# Fitting a minibinder to the UPF0145 protein CCS41_03620

A phenylalanine sits on a helix of the Enterobacterales UPF0145 protein CCS41_03620, with glycines and aliphatic side chains around it. This protein is our target, and the binder is a helical minibinder of 94 residues.

Target sequence: MQLSTTPTLQGFIISEYCSIVSSEVMLNINAFQGFLTGIRDLIGGRVKGYELALRKARENAFTKLQIQAEELGAHAVVGITIDYQMIGKGGNMLMICIKGTAVKLLAQTP

Starting binder: MKIKIRGYEFDFSDKMDENQKENIGYITGKKLKEVLEEIKNDEKRLEYAIALVIVFMNGDFKELQKFLKKKKNKKEIAKILLEAFKEYLKKINQ

Backbone model:
């Protein structure tokens, strides 16, 4: 499965537009901050950076997107966008939204 | 859902949702099932106990943070947190 932010893939022709695919995950900012505070007070030092938790959340969103595209028989998802939005009261959740177009490909012949 | 262990009260969500389970992974780097299997390891018991309680509690962590600061015995803290979470698991699986 190829994933790209571009609308096309060099060397391929889009043979079918299967569907729009999208995924969302929510990272609980308050729980993560509470965890880091508790660890710092009891064990000392830092257990994990916020960047690593964000990366894992984003990876989960991409995995969900790829599963949807695979269920459609797609070869790629093109036009991928990633959006980050603070939601909930006081911005206590970070939503990561990923979307794109699931497509089938044919190799370009000279 | 309120659970009392040794005079301490913990207010957990009434059911586990998938977002909470996923956030265990984001925070600890391991799925909930793996965390529960590895909690027997003394090196990570306290870390995992804090993560489990914080992720599945309702809202405000002020009382939990006060509890963590007042207790200096890390093994006792982990024991209380894990007893609370185990009781929570029993109640949601009924």
């Amino acid at each position: 499965m190829q994933l790209s932010t571009t609308p096309t893939l060099q060397g391929f022709i889009i043979s079918e537009y299967c569907s729009i695919v999208s995924s969302e995950v929510m990272l609980n900012i308050n729980a993560f901050q509470g965890f880091l505070t508790g660890i710092r007070d009891l064990i000392g030092g830092r257990v994990k950076g916020y960047e690593l938790a964000l990366r894992k959340a984003r990876e989960n969103a991409f995995t969900k997107l790829q599963i949807q595209a695979e269920e459609l028989g797609a070869h790629a998802v093109v036009g991928i966008t990633i959006d980050y939005q603070m939601i909930g009261k006081g911005g206590n959740m970070l939503m990561i939204c990923i979307k794109g177009t699931a497509v089938k490909l044919l190799a370009q012949t000279p | 859902m309120k659970i009392k262990i040794r005079g301490y009260e913990f207010d957990f969500s009434d059911k586990m949702d998938e977002n909470q389970k996923e956030n265990i992974g984001y925070i600890t780097g391991k799925k909930l099932k793996e965390v529960l299997e590895e909690i027997k390891n003394d090196e990570k018991r306290l870390e995992y106990a804090i993560a489990l309680v914080i992720v599945f509690m309702n809202g405000d962590f002020k009382e939990l943070q006060k509890f963590l600061k007042k207790k200096k015995n890390k093994k006792e803290i982990a024991k209380i947190l894990l007893e609370a979470f185990k009781e929570y698991l029993k109640k949601i699986n009924q």

That phenylalanine is target F35, initially touched by binder I27, E47, I50, A51 and I54. Binder helix 1 also reaches the target strand at M26 to N28 and the helix bearing K56, N60 and K64. Other binder helices meet target L42 and I43.

All structures and outcomes here are computed by a prediction model, not measured in an assay. Each mutant carries several swaps in the binder and is compared with the parent sequence, meaning the best design so far.

## Helix 1 and its surroundings

The first mutant, G25S/Y26E/K69N, is predicted to be strongly destabilizing for binding. In the parent sequence, binder Y26 lies against target L27, K56, A57 and N60 and hydrogen-bonds to N60, while binder G25 and K69 only graze the target. The mutant cannot be placed reliably. Losing the ring is a plausible cause, since glutamate offers much less nonpolar surface.

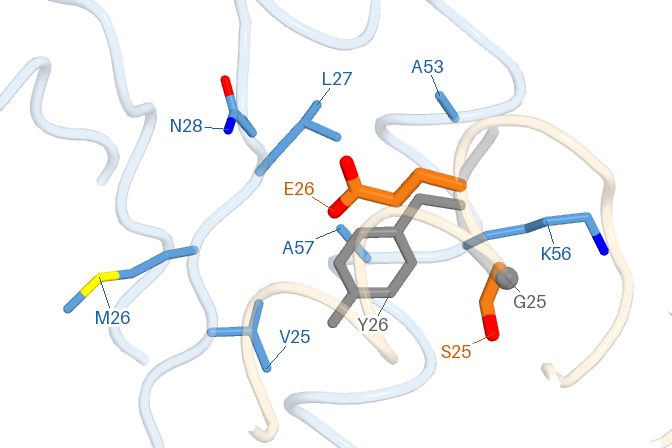
Y26E and G25S laid onto the parent's pose, with old side chains gray, new ones orange, and target residues including L27, K56 and A57 blue. In every panel, a dashed line is a polar contact in that particular model; the discussion ignores those that don't recur across predictions.

With E22D/I27A/F61Q, modelled binding deteriorates. Binder D22 keeps the salt bridge to target K64 and adds a hydrogen bond to N60. Binder A27 no longer reaches target A31, and binder Q61 exchanges packing for a hydrogen bond to the backbone of target N30. The new polar contacts apparently do not repay the lost packing.

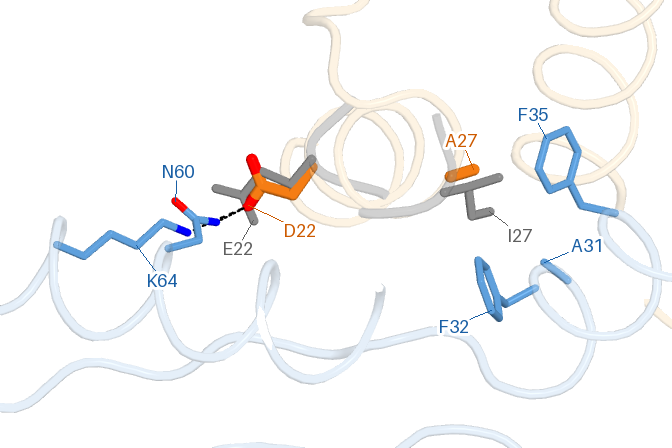
I27A and E22D beside target A31, F32, F35, N60 and K64.

## Around target F35 and the neighbouring strand

Y48N/I54S/K86E is predicted to make the binder more potent. Binder I54 rests on target A31, G34 and F35; serine keeps the A31 and F35 contacts and hydrogen-bonds to the F35 backbone. Binder I50 and Q65 gain contacts with target glycines, while binder F61 and L68 lose their packing. A smaller residue at 54 may let the helices settle closer, although the swaps at 48 and 86, which lack lasting contacts, could also contribute. All three enter the parent sequence.

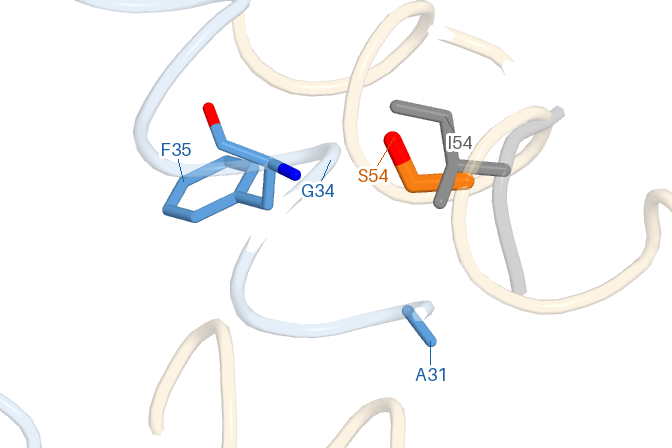
I54S beside target A31, G34 and F35.

Once N23D/Y26F/Q65K is made, the computed interaction is severely undermined, and no dependable pose remains. All three original residues make hydrogen bonds: binder N23 to the backbone of target M26 and N28, binder Y26 to target N60, and binder Q65 to the backbone of target G34 and G38. Disturbing any of these could explain the result.

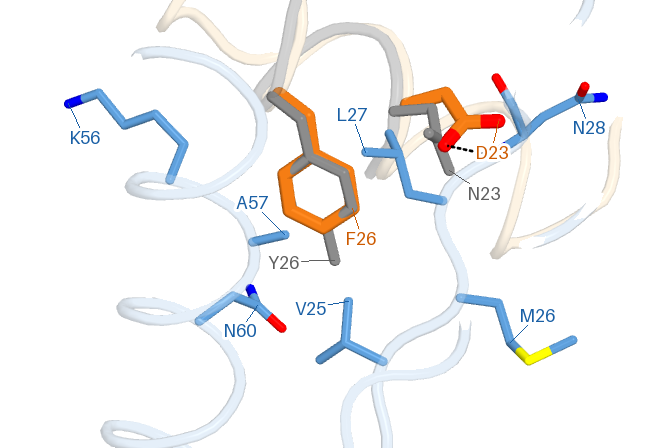
Y26F and N23D with target M26, L27, N28 and N60.

I27V/A51V/K74Y is a probable large impairment in the model. Binder V27 retains only target F32, binder V51 loses target F35, and binder Y74 leans on target L42 where lysine bonded to the I43 backbone. Binder I50 also loses target G38, L42 and I43, suggesting a poorer fit along that whole helix.

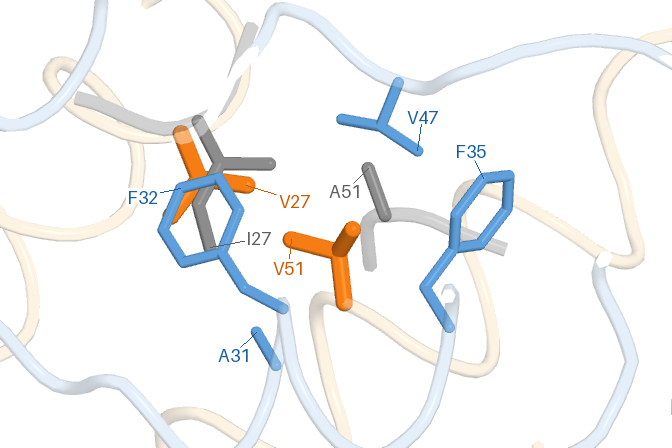
I27V and A51V with target A31, F32, F35 and V47.

The predicted binding call for N23T/Y26F is a heavy loss, with the binder's placement uncertain. Binder Q65 is unchanged this time, so the helix 1 swaps suffice to do the harm. Phenylalanine lacks tyrosine's hydroxyl, and threonine lacks the amide that suits the target strand's backbone, but their effects cannot be separated.

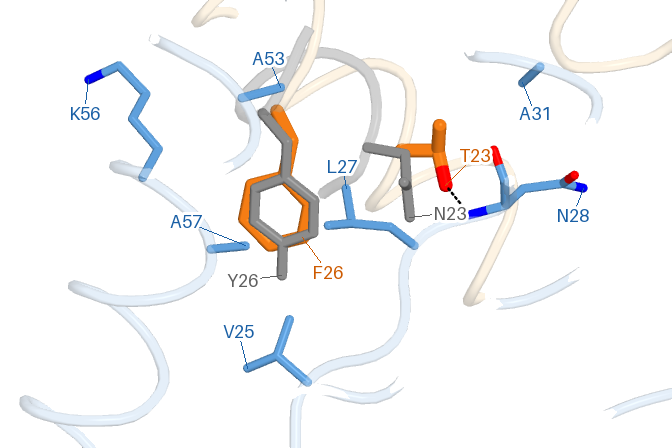
Y26F and N23T near target L27, N28, K56 and A57.

For N23T/Y26E/A51M, the computed verdict is strongly destabilizing. These swaps alter the partner of the target strand, the ring beside target N60 and the small residue against target F35. Methionine may crowd F35, but there is no trustworthy pose in which to check.

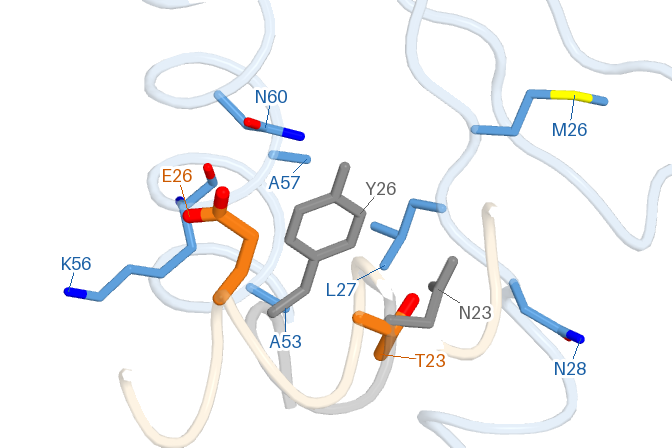
Y26E and N23T superimposed on the parent's pose, with target M26, L27, N28 and N60.

With Y26E/A51V/K74I, predicted binding deteriorates sharply. Binder N23 is retained, yet the complex again has no reliable arrangement. Glutamate at 26 might look like a partner for target K56, but the tyrosine packs against that lysine and its nonpolar neighbours, a role that charge probably cannot fill. The other swaps may add to the damage.

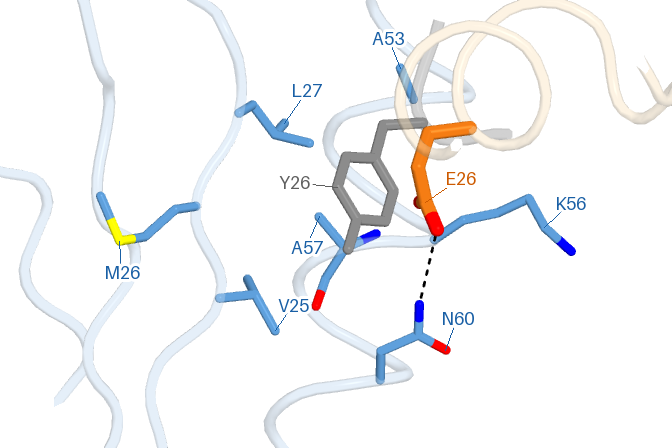
Y26E among target L27, A53, K56, A57 and N60.

## Target F35 to I43, and the helix 1 contacts

E47F/L68K/K71R is expected to render the binder more potent. Binder F47 touches target F35 and I39 as the glutamate did, but a nonpolar ring should suit them better. Binder K68 forms a salt bridge with target D41, where leucine had no lasting contact, and binder R71 has no steady partner. The gain comes even though binder Q65 loses its backbone hydrogen bonds. All three swaps are carried forward.

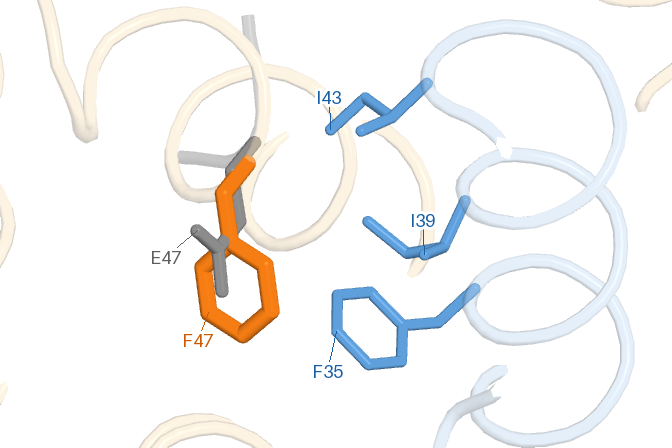
E47F beside target F35, I39 and I43.

Making Y26L/K68V greatly undermines the modelled interaction and leaves the pose unresolved. Valine cannot form the salt bridge to target D41. Leucine is hydrophobic, but has neither tyrosine's broad face nor a hydroxyl for target N60. Either loss, or both, may be responsible.

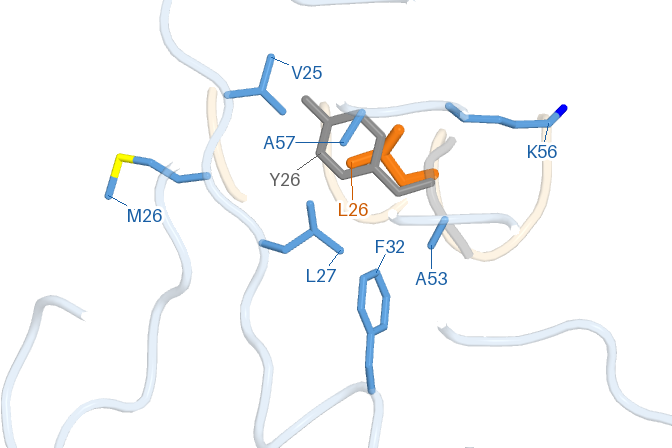
Y26L with target V25, L27, A53, K56 and A57.

E22Q/L46T/F47I is computed to be a probable impairment. Binder T46 still touches target I43, and binder I47 covers target F35, I39 and now I43. However, binder Q22 gives up the salt bridge to target K64, and binder K74 loses its bond to the target I43 backbone. These polar losses may matter, as may the missing ring.

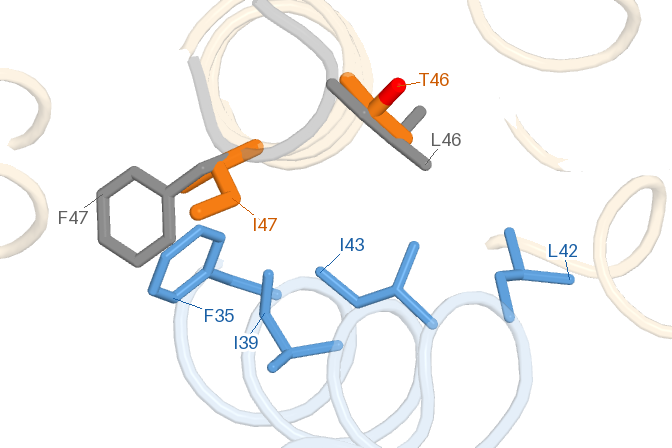
F47I and L46T against target F35, I39, L42 and I43.

## The middle of helix 3 and its neighbours

The call for G25L/A51R/L64I is a large predicted loss. Binder L25 only brushes target K56, and binder I64 gains packing on target G38 and L42. Binder R51, though, loses alanine's contact with target F35, and binder K68 stops packing against target D41. A long, charged side chain is plausibly a poor substitute for a methyl group beside an aromatic ring.

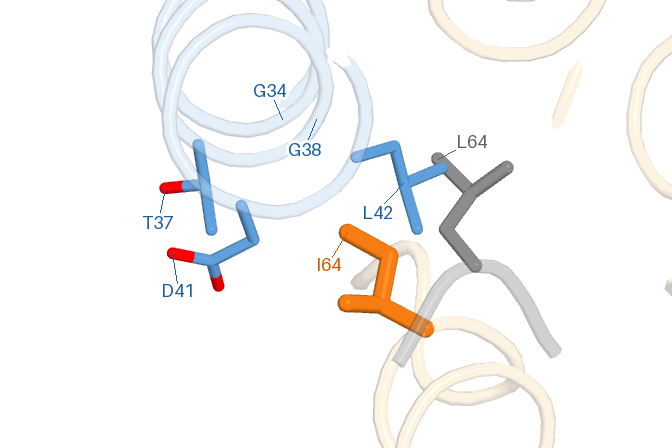
L64I near target G34, T37, G38, D41 and L42.

S54D/V55L/F67M is predicted to destabilize binding severely, and yields no credible pose. In the parent sequence, binder V55 and F67 hardly reach the target, whereas binder S54 hydrogen-bonds to the backbone of target F35. Aspartate is therefore the likeliest culprit: it brings charge into a nonpolar patch and normally cannot donate a hydrogen bond.

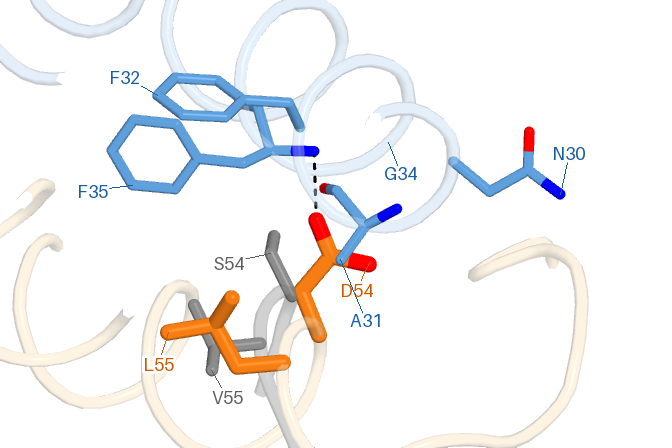
S54D and V55L beside target N30, A31, F32, G34 and F35.

With G29A/I50L/A51S, computed binding falls steeply, and the binder finds no convincing position. The swaps look mild, but binder I50 spans target F35, G38, I39, L42 and I43, where leucine's different branching may fit badly. Serine adds polarity beside target F35, and replacing binder G29 may strain its loop.

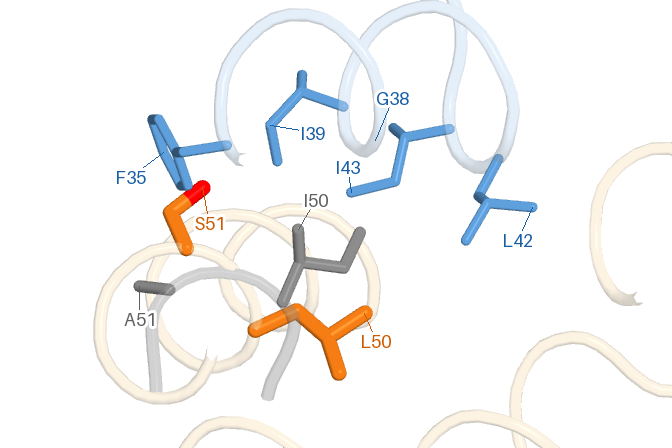
I50L and A51S laid onto the parent's pose, with target F35, G38, I39, L42 and I43.

## The two flanks of the interface

E22W/I27V/G29I is predicted to leave the binder far less potent. Tryptophan cannot keep the salt bridge to target K64, valine offers less surface to target A31, F32 and F35, and isoleucine replaces a flexible loop glycine. The mutant's pose is too uncertain to show which matters most.

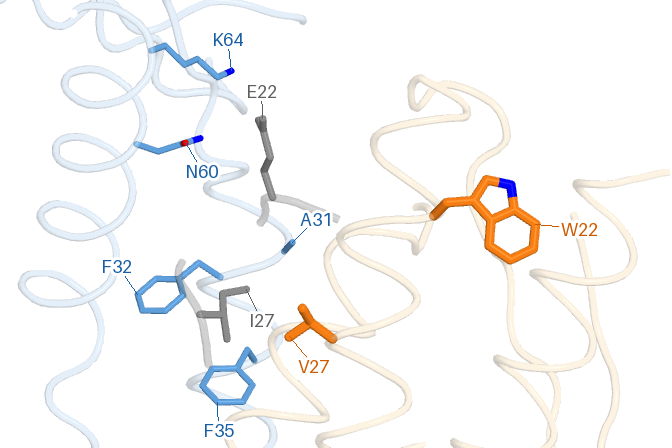
I27V and E22W superimposed on the parent's pose, with target A31, F32, F35, N60 and K64.

Once F47E/K68L is made, the predicted interaction is badly weakened. Both positions return to their starting residues, and neither holds a steady contact. The pose shifts, with binder I27 leaving target F35 and binder I50 leaving target G38 and L42. Because binder R71 remains, this reversal suggests that the earlier gain comes from F47, K68 or the pair.

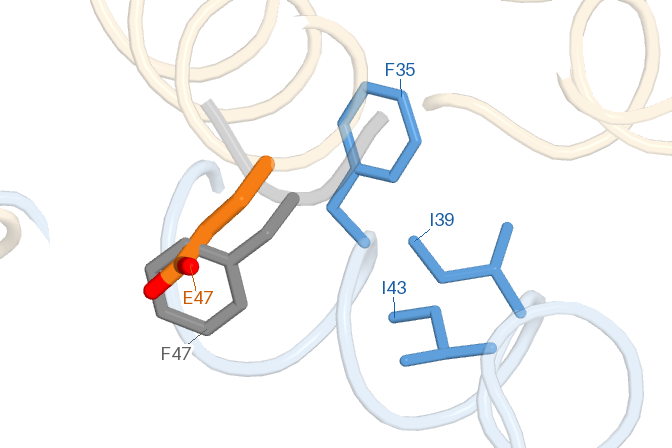
F47E near target F35, I39 and I43.

E22S/Y26M is modelled as a probable major impairment. Binder M26 packs against target V25, L27, K56 and A57, but lacks tyrosine's contacts with target A53 and N60, including the hydrogen bond. Binder S22 loses the salt bridge to target K64. New packing by binder L64 evidently does not compensate.

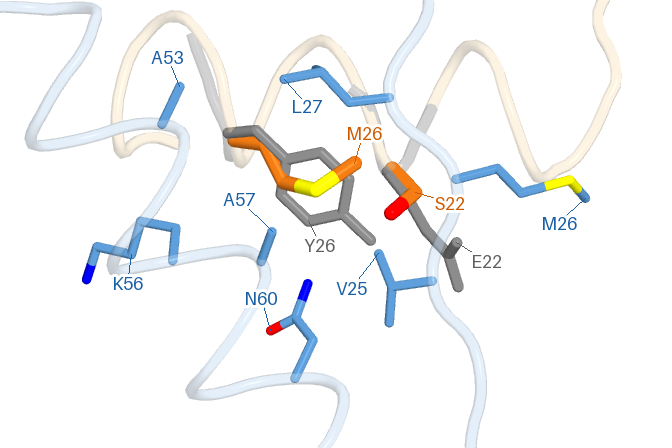
Y26M and E22S with target V25, L27, K56, A57 and N60.

The predicted binding call for D17T/I27F is a gain. Binder F27 keeps target A31, F32 and F35 and extends to target L27, while binder F67 picks up target L42. Binder S54 loses its hydrogen bond, and binder N23 its packing on target N28. Fuller packing by the ring is the likely explanation, since binder position 17 has no lasting contact, though neither swap is tested alone. Both are kept.

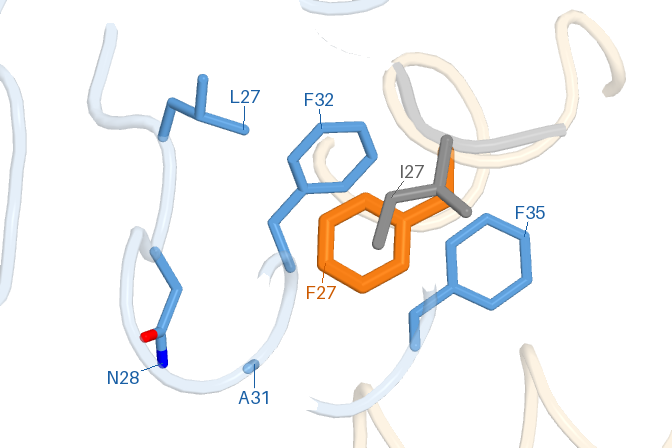
I27F among target L27, N28, A31, F32 and F35.

## The interface as a whole

The best design overall carries D17T/I27F/E47F/Y48N/I54S/L68K/K71R/K86E. It is predicted to bind far better than the starting binder, and its interface is modelled with confidence.

Final binder: MKIKIRGYEFDFSDKMTENQKENIGYFTGKKLKEVLEEIKNDEKRLFNAIALVSVFMNGDFKELQKFKKKRKNKKEIAKILLEAFEEYLKKINQ

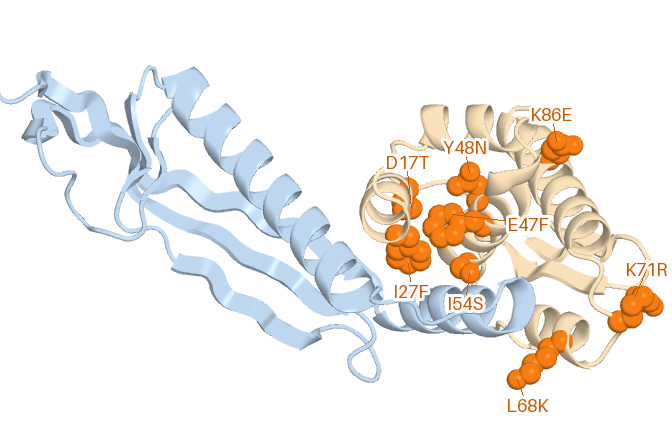
The whole final complex, with the target pale blue, the binder pale orange and side chains that differ from the start as orange spheres.

The predictions favor a nonpolar enclosure for target F35: phenylalanines at binder positions 27 and 47, isoleucine at 50, and small residues, A51 and S54, close against the target helix. Serine's size may matter more than its hydrogen bond, which the final design lacks. Binder L46, F67 and I77 extend the cover to target L42.

They also favor specific polar partners around this patch. Binder Y26 supplies both a broad ring and a hydrogen bond to target N60, and binder N23 and K74 bond to the target backbone. Binder E22 pairs with target K64, and binder K68 with target D41.

The changes to avoid are replacing binder Y26 or N23, shrinking position 27, enlarging A51, reshaping I50, putting an acid at 47 or 54, and removing either salt bridge. Every mutant with one of these changes is predicted to bind worse than its parent sequence. Since the swaps always come in groups, each rule is an inference, best supported where it recurs, as at binder Y26 and A51.